Design review: a minibinder for a Lactobacillaceae pyridoxamine 5'-phosphate oxidase N-terminal domain-containing protein

Target sequence: MTLFEEFIQAARGLVFVATAKDNQPSLRIMGFAADPAKPNVWYLVSQPDAAKLVDLAANDQVAVMTPLNENGARIESNQATMARSNKKWADVQEYFTNPVFAKNHPHADQEVLLELTIHSARLSAYAGDETVTFD

Starting binder, 86 residues: GRRSRDVERIEAFLKRILKAIRNGDFFSDDDEIEILKLDARSFREAVRFVQSQEDMTAAEKRNLVALIQLLASLANNNAFGDAFDH

A model of the two together, with the target as the first chain:
């Protein structure tokens, strides 16, 4: 298990996602699951009429930050994009193992499936920070 | 500027975010979370508010301060590079 994958587990399926349009930032917390074969690709869902989808249509660049855990572990990225996924919910639903996600998204198959691609991230911890880059 | 309205909105937003983190719950979409439209002065006031809270752990304070800094960086439209290169 890579260091990046350890930090993903420490995030416990939660991520702050910042979007922007016309120099107006918007921020929310979202549930996510990482692709086990490509851990820098995270899946999320959104209601079809959510304001963030308007932002993302205009500007697919996002900033993301996971919540700090008791060990100080955090993933941050300002080199990431978020867009509608070409996958179907059925293709990714098995990655969403946190029961809190199911509680908050009982009809996830009717939501818009989003794909976050992290191109570079900072892993912050008490031992120091590291940068990871993905192709 | 008129700090009381903007500061109250930031405080309410931060309290809702803290509750979501503590419970492992979050809203089903971002329309249930207040979107902040604030200037740099208001973000400094939000940091002071978080630091003054006696009912937050140090880890919770760091988490919310980092969130405020991220949003402040995005408001400046140069945030993605600058926010993470400090």
């Amino acid at each position: 298990m890579t260091l990046f994958e350890e930090f993903i587990q420490a995030a416990r399926g939660l991520v702050f996602v910042a979007t922007a349009k016309d120099n107006q930032p918007s921020l929310r917390i979202m549930g996510f699951a990482a692709d086990p074969a490509k851990p820098n690709v995270w899946y999320l869902v959104s209601q079809p009429d959510a304001a963030k989808l308007v932002d993302l249509a205009a500007n697919d660049q996002v900033a993301v930050m996971t919540p700090l855990n008791e060990n100080g572990a955090r993933i941050e990225s300002n080199q990431a994009t978020m867009a509608r996924s070409n996958k179907k919910w059925a293709d990714v639903q098995e990655y969403f193992t946190n029961p809190v996600f199911a509680k908050n998204h009982p009809h996830a198959d009717q939501e818009v499936l989003l794909e976050l691609t992290i191109h570079s991230a900072r892993l912050s911890a008490y031992a120091g920070d590291e940068t990871v880059t993905f192709d | 500027g008129r700090r009381s309205r903007d500061v109250e909105r930031i405080e309410a937003f931060l309290k809702r975010i803290l509750k979501a983190i503590r419970n492992g719950d979050f809203f089903s979409d971002d329309d249930e979370i207040e979107i902040l439209k604030l200037d740099a002065r208001s973000f400094r006031e939000a940091v002071r508010f978080v630091q003054s809270q006696e009912d937050m752990t140090a880890a919770e304070k760091r988490n919310l301060v980092a969130l405020i800094q991220l949003l402040a960086s995005l408001a400046n439209n140069n945030a993605f590079g600058d926010a993470f290169d400090h």

The site is a largely hydrophobic stretch of the target's strands, including Phe16, Pro25, Leu27, Ile29, Ala63 and Met65, bordered by loops and charged residues. The binder meets it with its first and third helices, a long loop after the first helix, and its tail. All structures and outcomes here come from computation, and no affinity has been measured. Each round makes substitutions in the binder and is compared with the working design, the best so far.

Swap in Phe26Asn + Asn63Val and the binder ends up weaker in the prediction, with no reliable placement on the target. Loop residue Phe26 had rested against the target's Leu14, Ile29, Gly31 and His105, and third-helix Asn63 against its Pro67 and Leu68. A small polar side chain probably suits the first patch poorly, but either substitution could be responsible. The starting design stays.

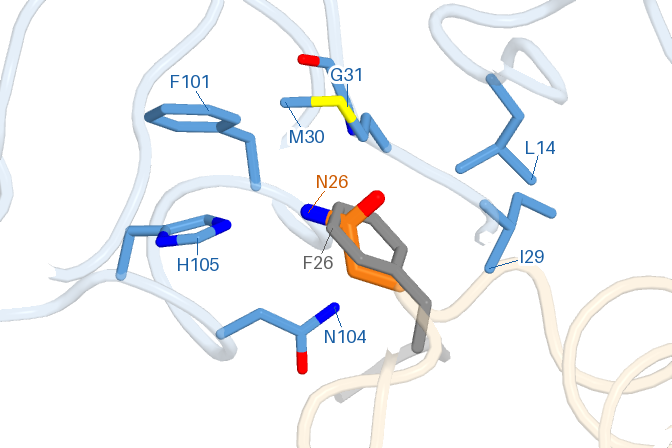
Phe26Asn near target Leu14, Ile29, Gly31 and His105, with the old side chain gray, the new one orange and target residues blue. In every panel, a dashed line is a polar contact in that particular model; the text goes by what most predictions agree on, which may be fewer bonds.

As a result of Ala59Ile, predicted affinity rises sharply. On the third helix, alanine only grazed the target's Leu68, whereas isoleucine reaches its Asn69 and Glu70, probably adding buried surface at the rim. Elsewhere, binder Ala20 meets target Ile29 and binder Leu74 leaves target Ala18. This becomes the working design.

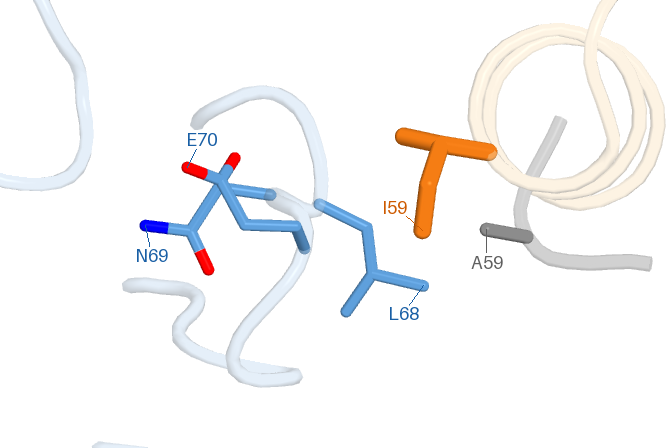
Ala59Ile beside target Leu68, Asn69 and Glu70.

Here Phe80Tyr + Phe84Leu lowers predicted binding. In the tail, Phe80 had covered the target's Ala18 and Ala20, and Phe84 its Ala63. Neither replacement keeps a lasting contact, although binder Leu74 regains target Ala18. An added hydroxyl or a lost ring could each disturb this nonpolar fit, and the pair is dropped.

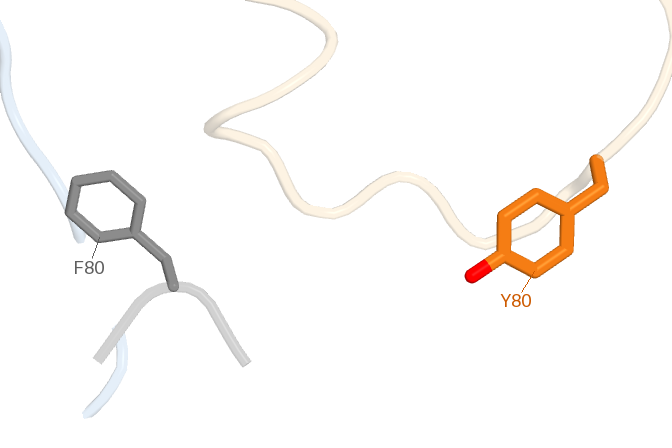
Phe80Tyr, with the old binder overlaid on the new pose and no target residue near enough to draw.

Judged against the working design, Asp25Glu + Ile33Lys greatly diminishes predicted binding, and the model cannot place the binder with confidence. Both loop residues had made only light contact, Asp25 with the target's Val100 and Asn104, and Ile33 with its Pro25 to Leu27. Those contacts do not explain so large a loss. Neither substitution is kept.

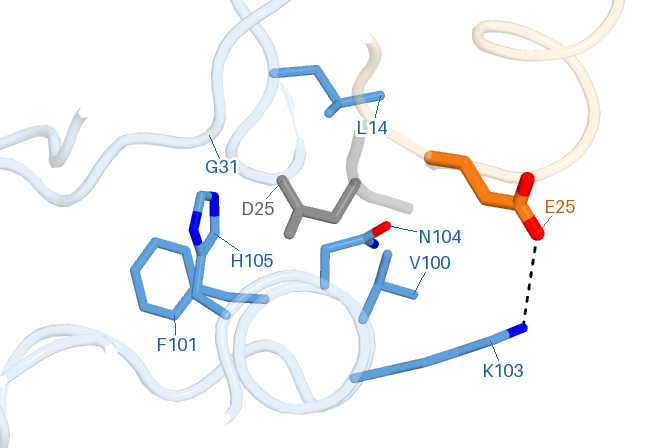
Asp25Glu near target Val100, Lys103 and Asn104.

For Asn23Thr + Ala66Leu, the predicted outcome is essentially unchanged affinity. Binder position 23, in the first helix, brushes target Val100 either way. On the third helix, leucine trades alanine's faint contact with the target's Met65 and Arg74 for packing against its Leu68. The extra hydrophobic bulk brings no evident benefit, and the working design stands.

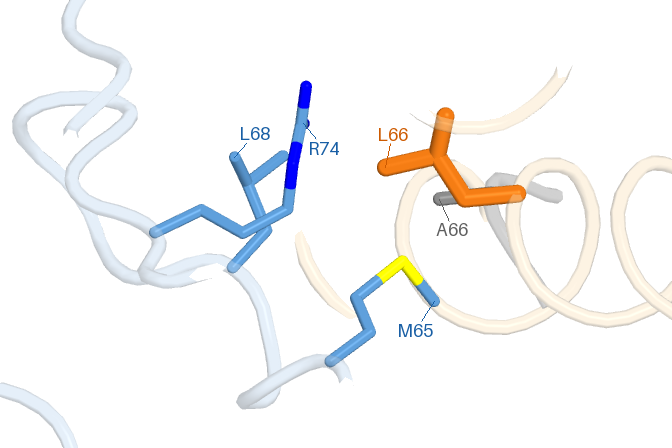
Ala66Leu among target Met65, Leu68 and Arg74.

With Leu70Ile + Phe84Tyr + Asp85Asn swapped in, the binder is expected to be weaker. Third-helix Leu70 had touched both Leu27 and Met65 of the target, and isoleucine keeps only Met65. In the tail, Tyr84 leaves target Ala63 for target Asn78, making a backbone hydrogen bond, while Asn85 just reaches target Arg122. The polar gains may not repay the lost hydrophobic contact. The set is discarded.

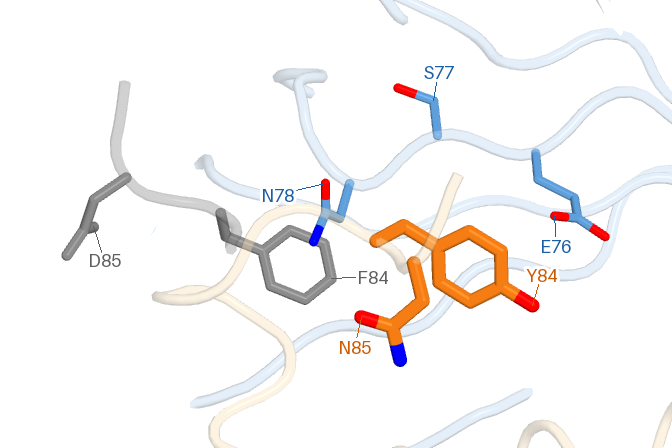
Phe84Tyr and Asp85Asn near target Glu76, Ser77 and Asn78, with the old binder overlaid on the new pose.

Following Ile17Leu + Ile35Phe, much predicted affinity is lost, and no dependable pose remains. First-helix Ile17 had sat against the target's Phe16 and Ile29. Loop residue Ile35 had lain along its Pro25 and Ser26, with a main-chain hydrogen bond to Pro25. Both replacements are still hydrophobic, which suggests that shape matters at one or both positions. The isoleucines stay.

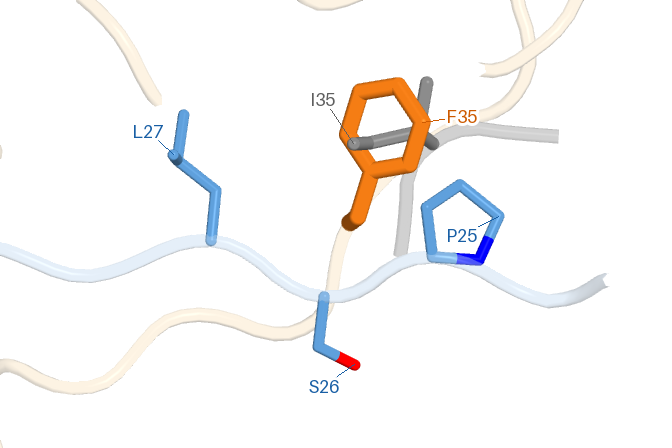
Ile35Phe beside target Pro25, Ser26 and Leu27.

In this round Ile21Leu + Ala66Glu raises predicted binding. First-helix Ile21 only skimmed target Leu14, while leucine settles against target Pro67. Glu66 lies along target Arg74 and forms a salt bridge with it. Since leucine at 66 showed no benefit, complementary charge may be what that spot rewards, though Leu21 could share the credit. Both are carried forward.

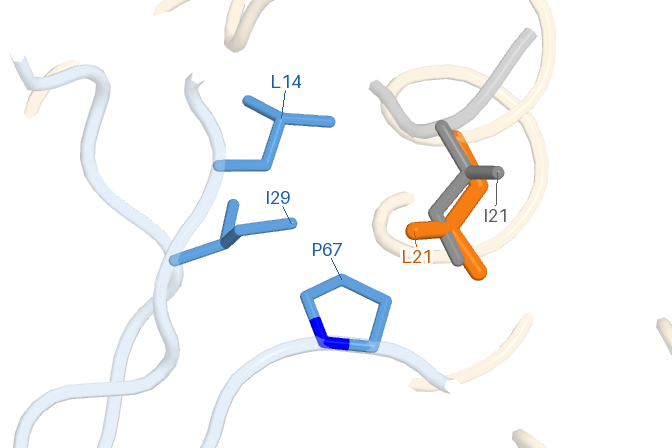
Ile21Leu among target Leu14, Ile29 and Pro67.

Compared with the working design, Phe26Leu + Leu71Ile improves predicted binding. The ring at 26 had been lying against the target's Gly31 and His105. Leucine instead meets its Met30 and Asn104, with a backbone hydrogen bond to the latter. Third-helix position 71 touches target Leu27 before and after. The visible change is at 26, which apparently needs no aromatic ring, but its effect is not isolated. Both join the working design.

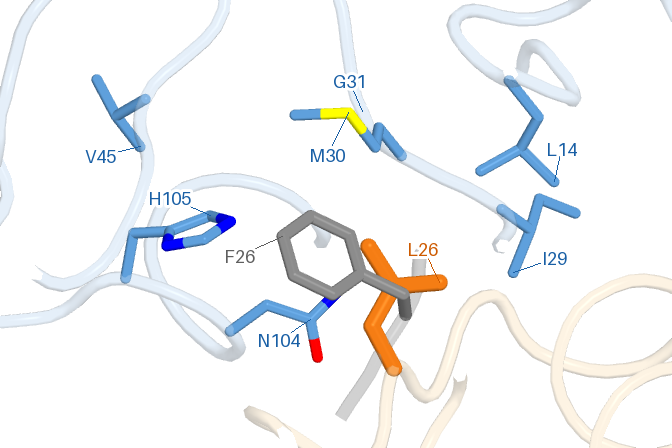
Phe26Leu near target Met30, Gly31, Asn104 and His105.

For Glu32Tyr, the prediction is a large loss of affinity. This loop glutamate had formed a salt bridge with target Arg28. Tyrosine still lies against Arg28 and adds the target's Ser26 and Ala51, but cannot pair with the charge. Binder Phe13 also loses Arg28, while binder Asn63 gains a hydrogen bond to target Arg74. In this setting, the broader contact seems a poor trade for the interactions around Arg28. Glu32 is retained.

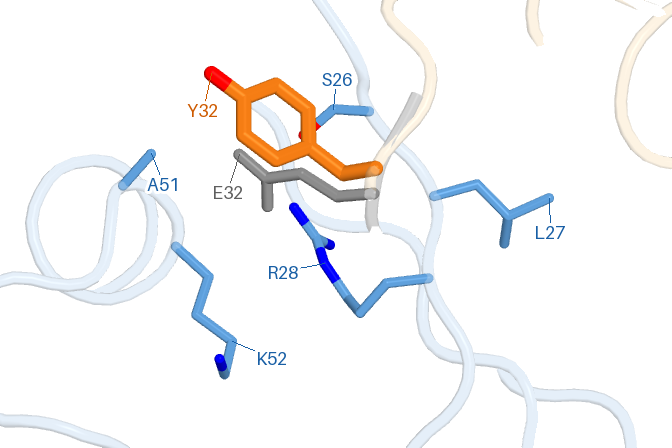
Glu32Tyr near target Ser26, Arg28 and Ala51.

Swap in Gln69Arg + Ala75Ser and the binder is predicted to bind much like the working design. Neither third-helix position keeps in contact with the target, before or after, which probably explains the tolerance. Binder Ala79 picks up target Pro25 without evident benefit, and the pair is left out.

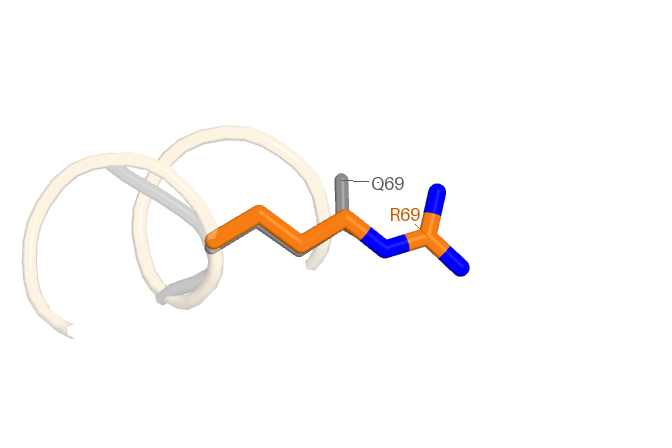
Gln69Arg, with no target residue near enough to draw.

As a result of Phe27Pro + Arg62Gln + Ile71Ala, predicted affinity is gained. Phe27 had no persistent partner, whereas proline rests on target Ile29 and may stiffen the loop. On the third helix, Gln62 keeps arginine's contact with target Leu68 and its hydrogen bond to target Tyr126, while Ala71 largely withdraws from target Leu27.

Nearby, binder Leu26 reaches target Ile29, and binder Asp29 meets target Ala50 and forms a salt bridge with target Lys52. Binder Phe13 loses target Leu27, and Glu66 packs less closely with target Arg74. A better seated loop is a plausible explanation, though the substitutions cannot be separated. All three are adopted.

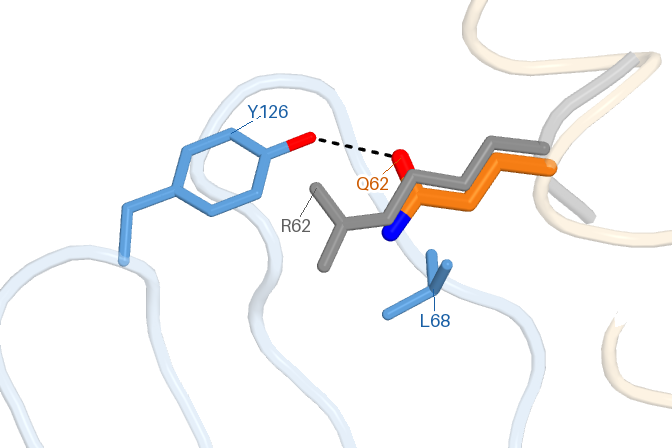
Arg62Gln beside target Leu68 and Tyr126.

Here Asp31Ile + Glu32Tyr + Asn63Thr lowers predicted binding steeply, leaving the pose uncertain. Loop residue Asp31 had been at the edge of target Arg28, with Glu32 salt-bridged to it. Asn63 had touched the target's Pro67 and Leu68 and hydrogen-bonded to the Leu68 backbone. Removing both acids near the arginine may hurt, as may shortening residue 63. None is kept.

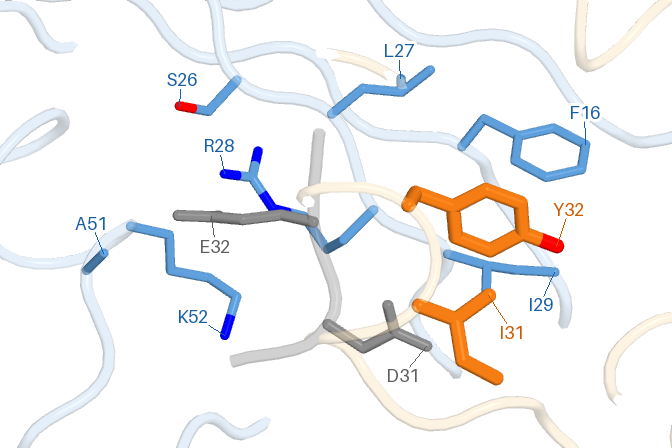
Glu32Tyr and Asp31Ile near target Ser26, Arg28 and Lys52.

Against the working design, Ile33Val + Lys37Gly + Leu70Ile greatly weakens predicted binding. Val33 loses the main-chain hydrogen bond that isoleucine made with target Leu27. Position 37 stays clear of the target, though glycine may loosen the loop, and position 70 keeps target Met65. Binder Gln62 loses its bond to target Tyr126 and Phe84 leaves target Ser77, while binder His86 gains target Arg122. These scattered changes suggest a shifted pose, and the set is dropped.

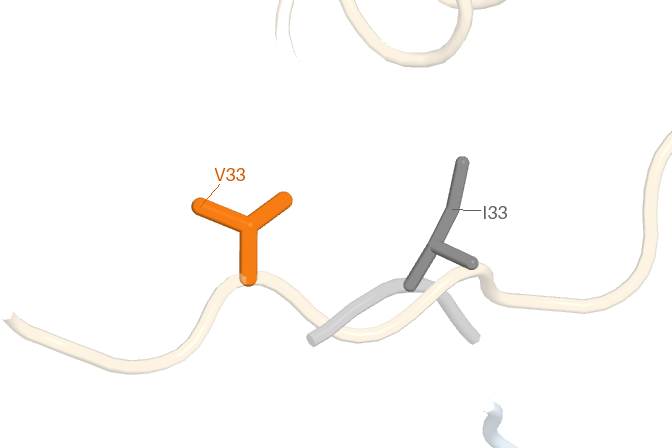
Ile33Val, with the old binder overlaid on the new pose and no target residue near enough to draw.

For Ala83Val, no real change in affinity is predicted. This tail alanine grazed the target's Ala63 and Asn78, and valine grazes only Asn78. The position seems too peripheral for a little more bulk to matter, so alanine stays.

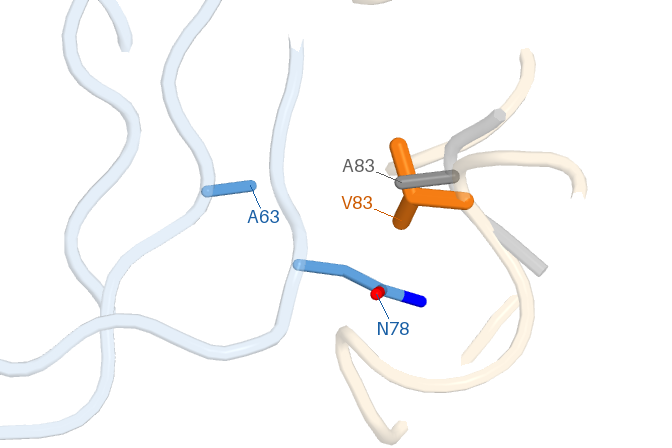
Ala83Val near target Ala63 and Asn78.

Swap in Glu32Tyr + Leu74Met + Phe80Leu and predicted binding stays about level. Tyr32 again exchanges the salt bridge for contact with the target's Ser26, Arg28 and Ala51. Third-helix Met74 covers target Ala18 and Pro25 as leucine did. Leu80 keeps the target's Ala18, Ala20 and Val62, but loses its Thr19, Gln61, Ala63 and the backbone bond to its Asn78. Binder Phe13 regains target Leu27, and Asn63 hydrogen-bonds to target Arg74.

The contacts do not clearly explain why Tyr32 is tolerated now. Its cost evidently depends on the surrounding sequence. The working design is unchanged.

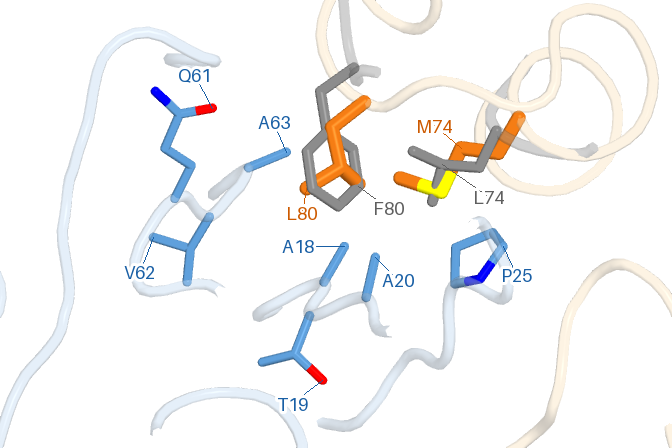
Phe80Leu and Leu74Met near target Ala18, Ala20, Pro25 and Val62.

The best design overall carries Ile21Leu + Phe26Leu + Phe27Pro + Ala59Ile + Arg62Gln + Ala66Glu + Leu71Ala. It is predicted to bind far better than the start, with a confidently modelled interface.

Final binder: GRRSRDVERIEAFLKRILKALRNGDLPSDDDEIEILKLDARSFREAVRFVQSQEDMTAIEKQNLVELIQLAASLANNNAFGDAFDH

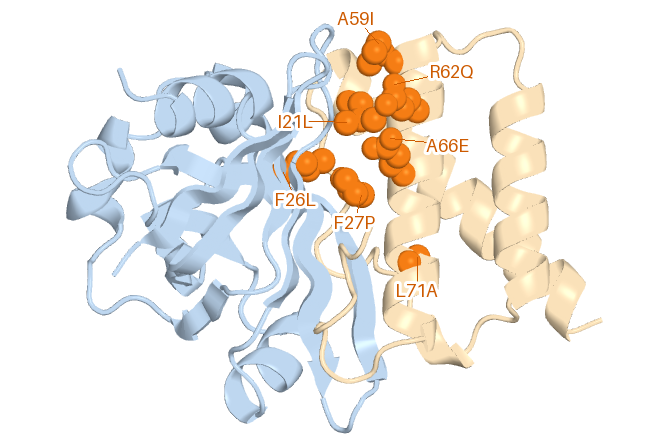
The final complex, with the target pale blue, the binder pale orange and side chains that differ from the start as orange spheres.

For this target, the predictions favor hydrophobic cover over the strands. Binder Ile17 and Leu67 serve target Phe16, Leu26 and Pro27 serve target Ile29, Leu70 serves target Met65, and leucine or methionine at 74 serves target Ala18 and Pro25. Phe80 and Phe84 anchor the tail, while Ile33 and Ile35 pair their backbones with the target's Pro25 to Leu27 strand. Leu21 reaches target Pro67, and isoleucine in place of alanine at 59, by target Glu70, is the one gain shown in isolation.

At the rim, the predictions favor acids facing the target's bases: binder Asp25 with Lys103, Asp29 with Lys52, Glu32 with Arg28 and Glu66 with Arg74. Polar residues at binder 62 and 63 supply hydrogen bonds to target Tyr126 and the Leu68 backbone. Binder positions 23, 69, 75 and 83 appear tolerant, and 71 can be small.

The predictions argue against replacing Glu32 with tyrosine on its own. They also suggest caution with a polar residue at 26, tyrosine at 80 or 84, and even conservative changes at 17, 33, 35, 63 or 70, although those substitutions were only tried in combination.